Side-chain edits in a minibinder against an archaeal DUF5611 protein

The target is a DUF5611 domain-containing protein from Archaea, possibly represented here by a single domain. Its site is mostly helical and mixes nonpolar side chains with charged ones.

Target sequence: METFEVKRGMAKSVLGDGGLGALAGKYFDDVKASNDDGFEGNFGILIKVNAHYNAKGQLVTDVEQMKGGDLEEFLSADGGREKAMDSRRRWSEFLDSATGYSPKQRGDKAKESAKKASKAKSAVSQARHFMKLSDVSEEKSALAEELITEIQECLDRGDFTRAASRGEKLGKMF

Starting minibinder, 78 residues: DEEVKELLEILQKLFIAALNLNFQVDDEFFRKIFYAFNLLEKNGKDKASRREARRRIPEAAEELEEAENDDDDDDDHQ

The predicted pose of the binder on its target:
């Protein structure tokens, strides 16, 4: 699962112009509408792709790529390597249209998100080390554990901005 | 040619490994791999082409290993 930032107003524009399903139909096969105004489809080595916009206006995606012996057999077929690359190109072009950002812009935003995730993880690690080495009050420990739980939930769902914000709050406690 | 077969097998393994990293490896990497495939498949009898392909394989492997490990070591120095 991966979450992409979406240019302001793009989600409303796409949803108003036939939805993600109509957009996805330009790039994938067997496109079917899903819950949350998203879609499911496939192409080449992408045996299942899903996407929808979340409540924060981000694009939430899930991609199941062919692996193992099936992938090896696919790549050995005439034109298989080229179709594998076409699969990746189609996904990238779908993301261009659904987010309003170029591959470079998405890469830059992904690096920024990874830094936020790293900072959040570091804050959790540092807080746990401090509580282990120091005699922290039961009240402070309970508040810290509540924040740690929230940070983990944010990281699990890819909300790295909130994870970093909660991590900063956690760090200020110590 | 045994050398060509060996190099193609290594390239195929690298290609599969890169695909298994999903979209963490960019299209530029894949273009480099395709260039090496073409050197061997179309010009494999040429000694210079085999040498060039053999040179590119370790570079690709190193780049791929960096991509595989590159998500927790990002440096935030101020």
């Amino acid at each position: 699962m991966e979450t992409f930032e979406v240019k302001r107003g793009m989600a409303k524009s796409v949803l108003g112009d036939g939805g993600l399903g109509a957009l996805a139909g330009k790039y994938f096969d067997d496109v079917k509408a899903s819950n949350d105004d998203g879609f499911e489809g496939n192409f080449g080595i992408l045996i299942k792709v899903n996407a929808h916009y979340n409540a924060k206006g981000q694009l939430v995606t899930d991609v199941e790529q062919m692996k193992g012996g099936d992938l090896e057999e696919f790549l050995s077929a005439d034109g298989g390597r080229e179709k594998a690359m076409d699969s990746r190109r189609r996904w990238s072009e779908f993301l261009d249209s659904a987010t309003g950002y170029s591959p470079k812009q998405r890469g830059d935003k992904a690096k920024e998100s990874a830094k936020k995730a790293s900072k959040a993880k570091s804050a959790v690690s540092q807080a746990r080390h401090f509580m282990k080495l120091s005699d922290v009050s039961e009240e402070k420990s309970a508040l810290a554990e509540e924040l740690i739980t929230e940070i983990q939930e944010c990281l699990d769902r890819g909300d790295f901005t909130r994870a970093a914000s909660r991590g900063e709050k956690l760090g200020k406690m110590f | 040619d045994e050398e060509v077969k060996e190099l193609l097998e290594i390239l195929q393994k690298l290609f599969i490994a890169a695909l298994n990293l999903n979209f963490q490896v960019d299209d530029e990497f894949f273009r480099k791999i395709f260039y090496a495939f073409n050197l061997l498949e179309k010009n494999g009898k040429d000694k210079a082409s085999r040498r060039e392909a053999r040179r590119r394989i370790p570079e690709a492997a190193e780049e791929l290993e960096e991509a595989e490990n590159d998500d927790d070591d990002d440096d935030d120095h101020q």

All structures and binding changes come from computational modelling, and none is measured.

Initially, Phe15, Ile16 and Leu19 in binder helix 1 cover a nonpolar patch around target Leu75. Phe23, in the following loop, rests on target Arg88 and Trp91. In helix 2, Phe30, Phe34 and Phe37 lie along the target helix bearing Arg81 and Met85, and binder Glu41 forms a salt bridge with that arginine. Every edit is to the binder, and each candidate is built from and compared with the best design so far.

Candidate 1. Phe23 to Glu is expected to raise affinity for the target. The loop residue leaves target Arg88 and Trp91 to form a salt bridge with Arg106, hydrogen bond to Ser92 and touch Pro103. These interactions appear to outweigh the like charge of nearby target Asp96. Binder Asn20 also replaces the Leu19 backbone as a hydrogen-bond partner for target Gln65. The edit is carried forward.

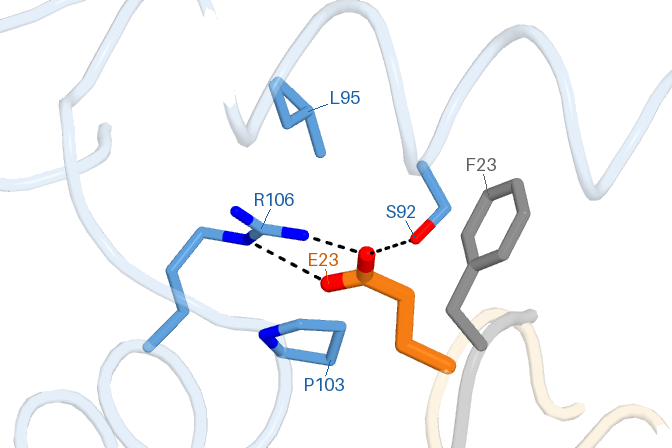
Phe23 to Glu, with the old binder overlaid on the new pose, the old side chain gray, the new one orange and target Ser92, Leu95, Pro103 and Arg106 blue. Dashes in these pictures mark polar contacts in a single prediction; the discussion ignores those that don't recur across predictions.

Candidate 2. Ile16 to Val and Leu19 to Arg together seem strongly unfavorable to predicted binding. The original helix 1 residues cover target Ile45, Leu71, Leu75 and Ala84, whereas the candidate cannot be placed reliably. Burying a charge in this nonpolar patch is a plausible cause, although the shorter valine may contribute. Neither edit is kept.

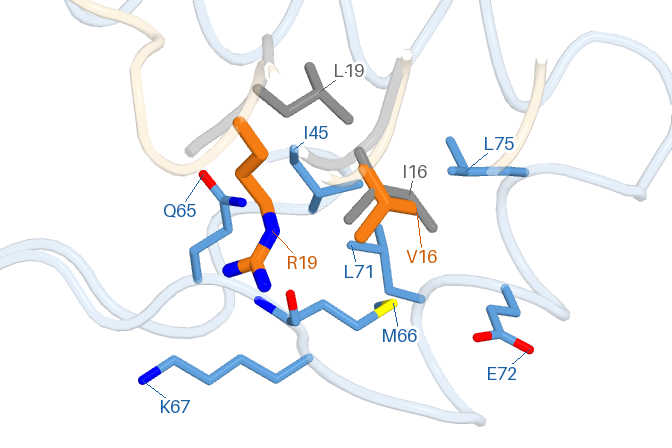
Ile16 to Val and Leu19 to Arg, overlaid on the earlier pose near target Ile45, Leu71 and Leu75.

Candidate 3. For Glu23 to Asp with Phe37 to Met, the prediction is an impaired binder. Aspartate keeps the salt bridge to target Arg106 but loses Ser92 and Pro103, perhaps because it is one carbon shorter. Methionine lies against target Arg81 as phenylalanine does. The two effects cannot be separated, and both edits are dropped.

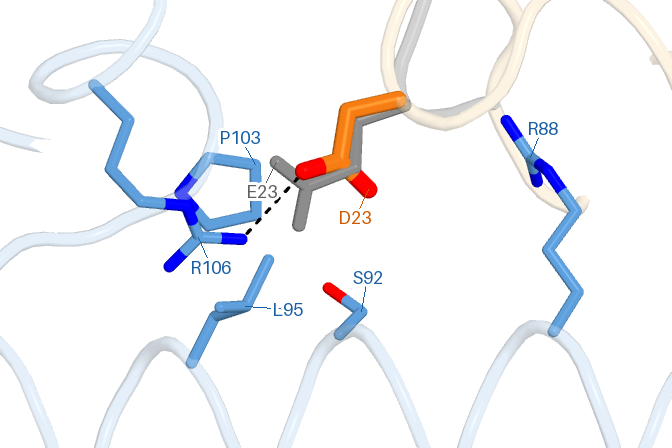
Glu23 to Asp, with target Ser92, Pro103 and Arg106.

Candidate 4. With Phe34 to Asn and Asp46 to Ser, the modelled complex seems more tightly bound. A ring resting on target Glu82 gives way to an amide that hydrogen bonds to target Arg81, which may suit this charged surface better. Loop position 46 makes no lasting contact in either form, but its contribution cannot be excluded. Both edits are carried forward.

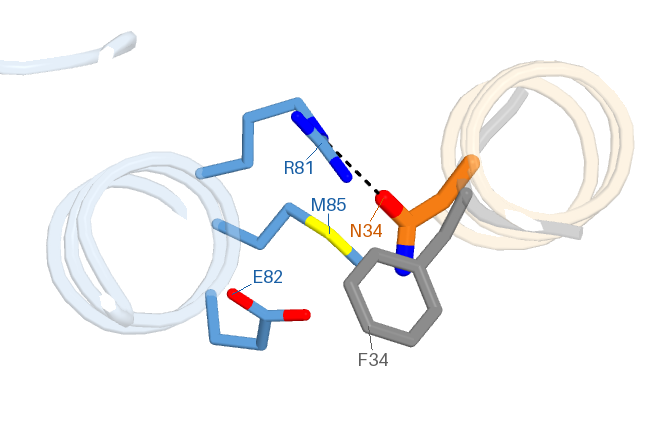
Phe34 to Asn, with target Arg81, Glu82 and Met85.

Candidate 5. Phe15 to His with Asp70 to Glu is expected to lower affinity sharply. The smaller, more polar histidine keeps contact with target Arg81 but loses Leu75 and Met85. In helix 3, position 70 gives up a salt bridge to target Lys111, and binder Asn34 also loses its hydrogen bond. Any of these losses could matter, and neither edit is kept.

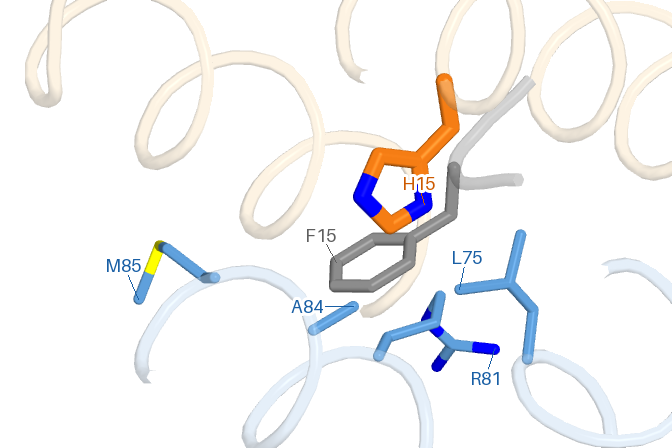
Phe15 to His, with target Leu75, Arg81 and Met85.

Candidate 6. It seems that Glu23 to Ile is unfavorable to predicted binding. Isoleucine cannot make the polar bonds to target Ser92 and Arg106, and only grazes target Glu2 and Arg88. Like the comparison with phenylalanine, this suggests that nonpolar bulk is a poor substitute for those bonds. Glu23 stays.

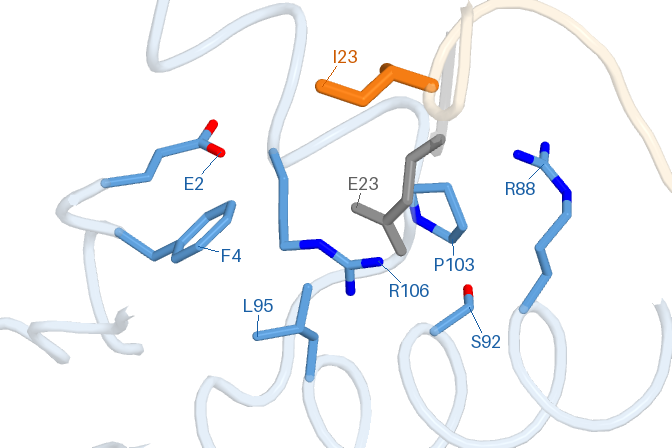
Glu23 to Ile, with target Glu2, Arg88, Ser92 and Arg106.

Candidate 7. For Asp70 to Glu alone, the prediction is an equivalent binder. The salt bridge to target Lys111 fades to marginal contact without evident cost. This points to Phe15 to His as the main source of the loss in candidate 5. Asp70 stays.

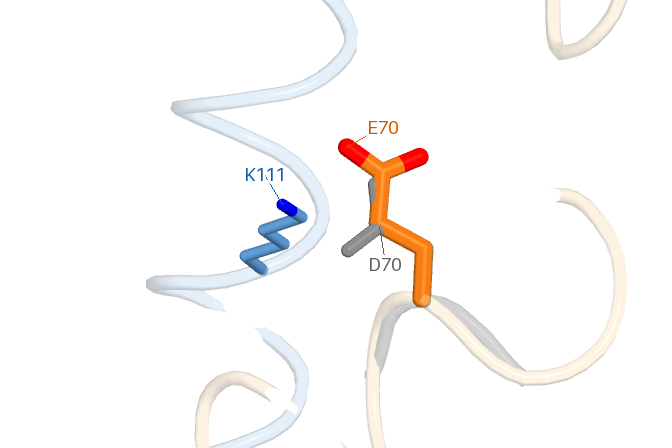
Asp70 to Glu, with target Lys111.

Candidate 8. With Gln12 to Thr and Asn43 to Tyr, the modelled complex seems about as tightly bound. In helix 1, glutamine skims target Glu72 and Ser76, while threonine skims Glu72 and Leu75. Loop position 43 has no stable target partner either way. Both positions appear peripheral, and neither edit is kept.

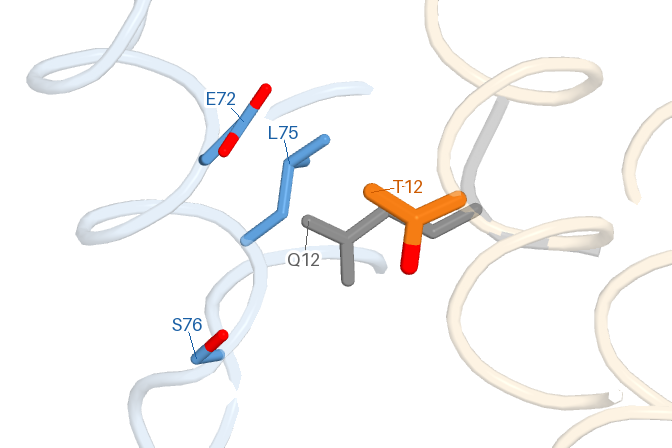
Gln12 to Thr, with target Glu72, Leu75 and Ser76.

Candidate 9. Leu19 to Phe with Phe37 to Val is expected to lower affinity greatly. The new ring keeps target Ile45 and Ala84 but trades Leu71 and Leu75 for Arg88, suggesting a poorer fit to the nonpolar patch. Valine still touches target Arg81 but may share responsibility. Helix 2 gains hydrogen bonds, while binder Asn20 loses its bond to target Gln65. Both edits are dropped.

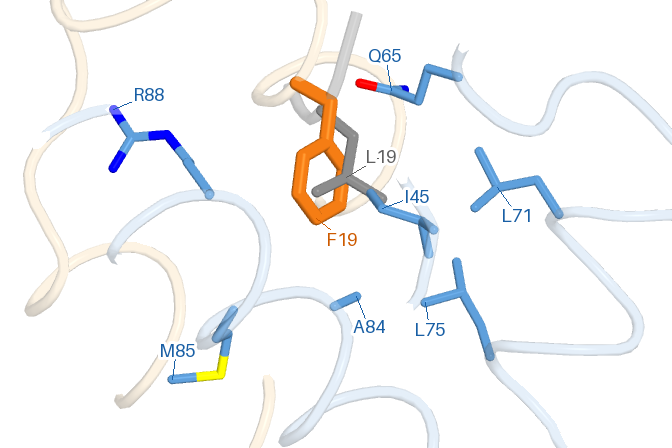
Leu19 to Phe, with target Ile45, Leu71, Leu75, Ala84 and Arg88.

Candidate 10. Asn34 to Gln and Asp70 to Met together seem inconsequential for predicted binding. The longer amide hydrogen bonds to target Glu82 as well as Arg81, while methionine forfeits the salt bridge to target Lys111. The effects may be small or may cancel. Neither edit is kept.

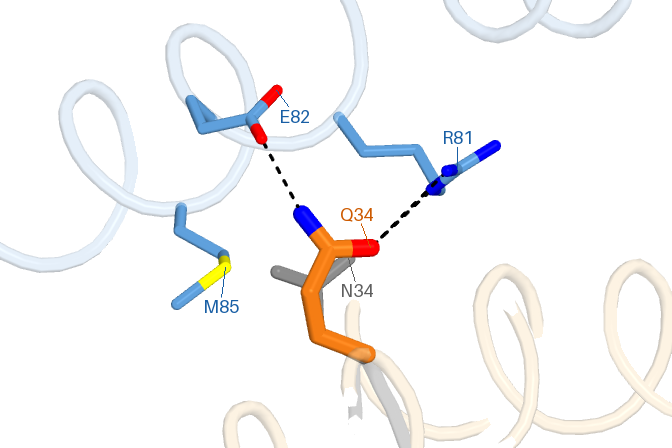
Asn34 to Gln, with target Arg81, Glu82 and Met85.

Candidate 11. For Asp27 to Glu in helix 2, the prediction is a comparable binder. Both acids form a salt bridge with target Arg89, so this position appears to tolerate either length. Asp27 stays.

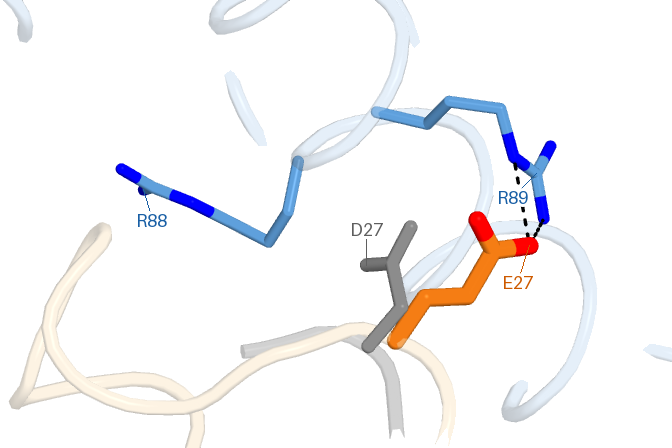
Asp27 to Glu, with target Arg88 and Arg89.

Candidate 12. With Leu19 to Met and Phe37 to Tyr, the modelled complex seems more loosely bound. Methionine touches target Ala84 and Arg88 but loses Ile45, Leu71 and Leu75. Tyrosine remains against target Arg81, which loses its salt bridge with binder Glu41. New hydrogen bonds elsewhere apparently do not compensate, and both edits are dropped.

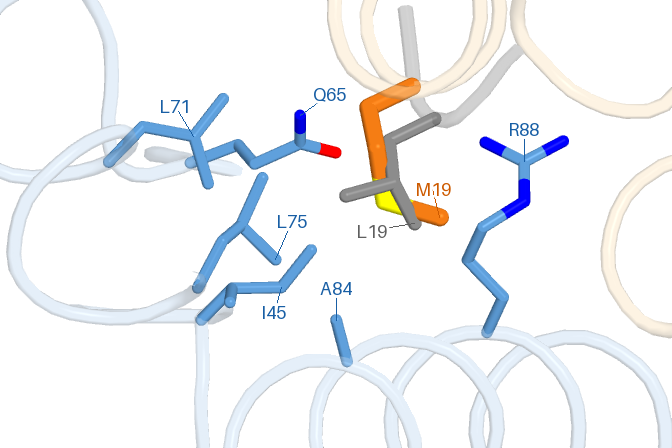
Leu19 to Met, with target Ile45, Leu71, Leu75, Ala84 and Arg88.

Candidate 13. Arg31 to Val in helix 2 is expected to leave affinity essentially intact. Either side chain only brushes target Met85, which may explain why charge and size matter little here. Arg31 stays.

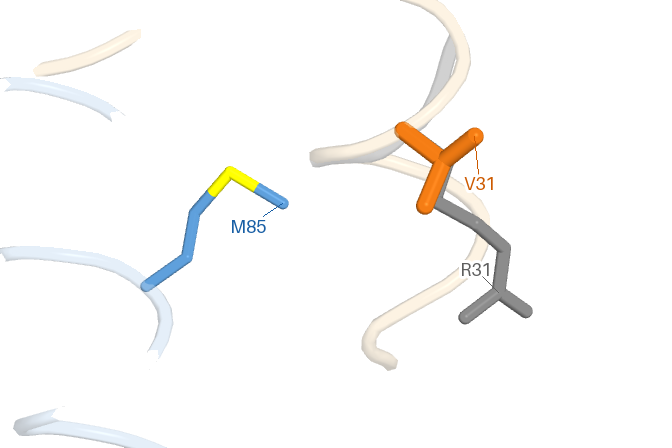
Arg31 to Val, with target Met85.

Candidate 14. Glu23 to Ser and Asp27 to Thr together seem highly unfavorable to predicted binding. Serine makes a backbone hydrogen bond to target Arg88 but loses Ser92 and Arg106, and threonine scarcely reaches target Arg89. Removing both acids from their arginine partners probably explains the large effect. Neither edit is kept.

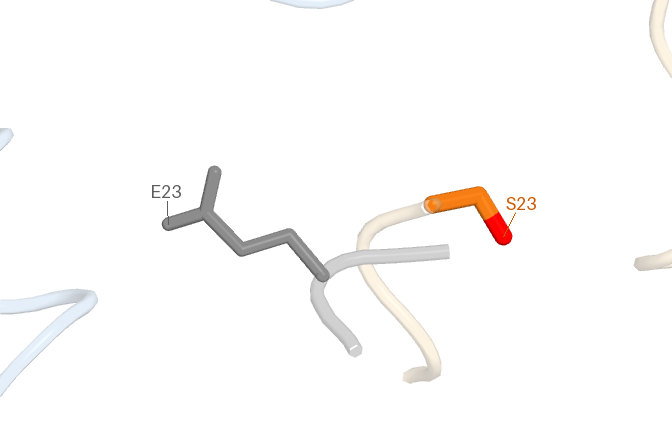
Glu23 to Ser, with the old binder overlaid on the new pose.

Candidate 15. For Glu23 to His with Asp70 to Trp, the prediction is a weaker binder. Histidine loses the bonds to target Ser92 and Arg106, and tryptophan leans on target Lys111 in place of the salt bridge. Earlier tolerance at position 70 makes histidine the likelier cause, though it is not tested alone. Both edits are dropped.

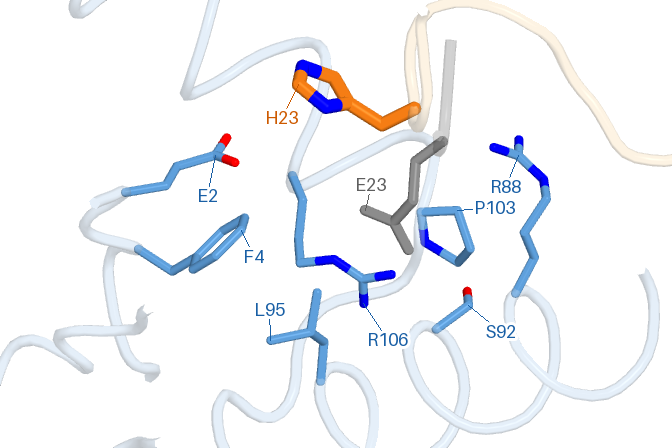
Glu23 to His, with target Glu2, Arg88, Ser92 and Arg106.

Candidate 16. With Phe30 to Met and Phe37 to Leu, the modelled complex seems more tightly bound. Methionine preserves the contact with target Met85, and leucine that with target Arg81. Binder Asn34 gains a hydrogen bond to target Glu82, and binder Asn38 gains one to Arg81. Slimmer side chains may help helix 2 settle, but the same bonds appear in candidates 9 and 12, so contacts do not fully explain the gain. Both edits are carried forward.

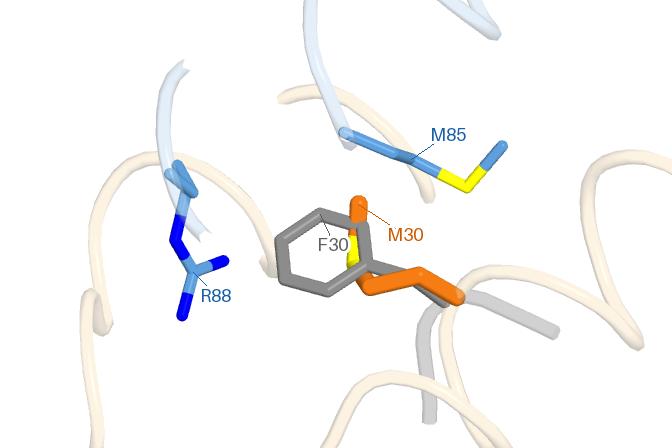
Phe30 to Met, with target Met85 and Arg88.

Candidate 17. Glu9 to Arg in helix 1 with Ala48 to Ser in helix 3 is expected to leave affinity about unchanged. Neither position engages the target consistently before or after, and a new contact between binder Gln12 and target Leu75 brings no evident benefit. Neither edit is kept.

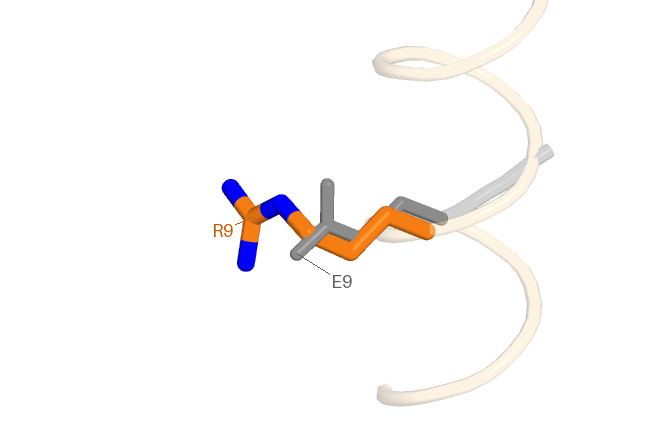
Glu9 to Arg in the binder.

The best design overall is candidate 16, which is predicted to bind far better than the start, with a confidently modelled interface. It carries Phe23 to Glu, Phe30 to Met, Phe34 to Asn, Phe37 to Leu and Asp46 to Ser.

Final sequence: DEEVKELLEILQKLFIAALNLNEQVDDEFMRKINYALNLLEKNGKSKASRREARRRIPEAAEELEEAENDDDDDDDHQ

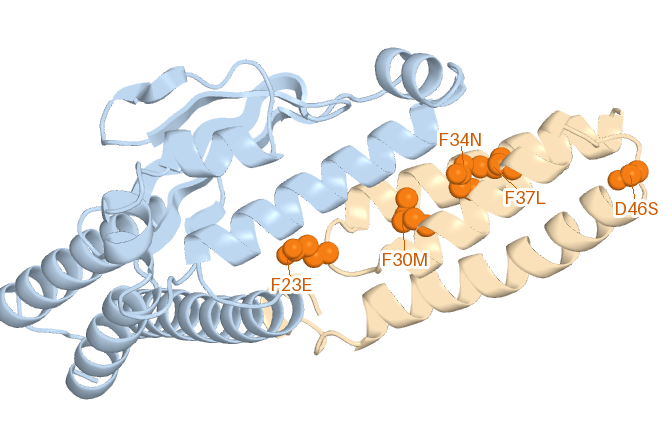
The final complex, with the target pale blue, the binder pale orange and side chains that differ from the start as orange spheres.

Against this target, the predictions favor a nonpolar face on binder helix 1, with Phe15, Ile16 and Leu19 covering the patch around target Leu75. In the loop they favor Glu23, whose charge and reach suit target Arg106 and Ser92. Binder Asn20 and the Asn22 backbone add hydrogen bonds to target Gln65 and Arg88, respectively. On helix 2, the favored combination has either acid at 27, Met30 and Leu37 for packing, and Asn34, Asn38 and Glu41 as polar partners around target Arg81 and Glu82.

The predictions disfavor histidine at binder position 15 and every tested alternative to Glu23, especially when the acid at 27 is also removed. They also disfavor arginine, phenylalanine or methionine at 19, although each is tested only alongside another edit. The edits tried at binder positions 9, 12, 31, 43, 48 and 70 offer no evident predicted gain.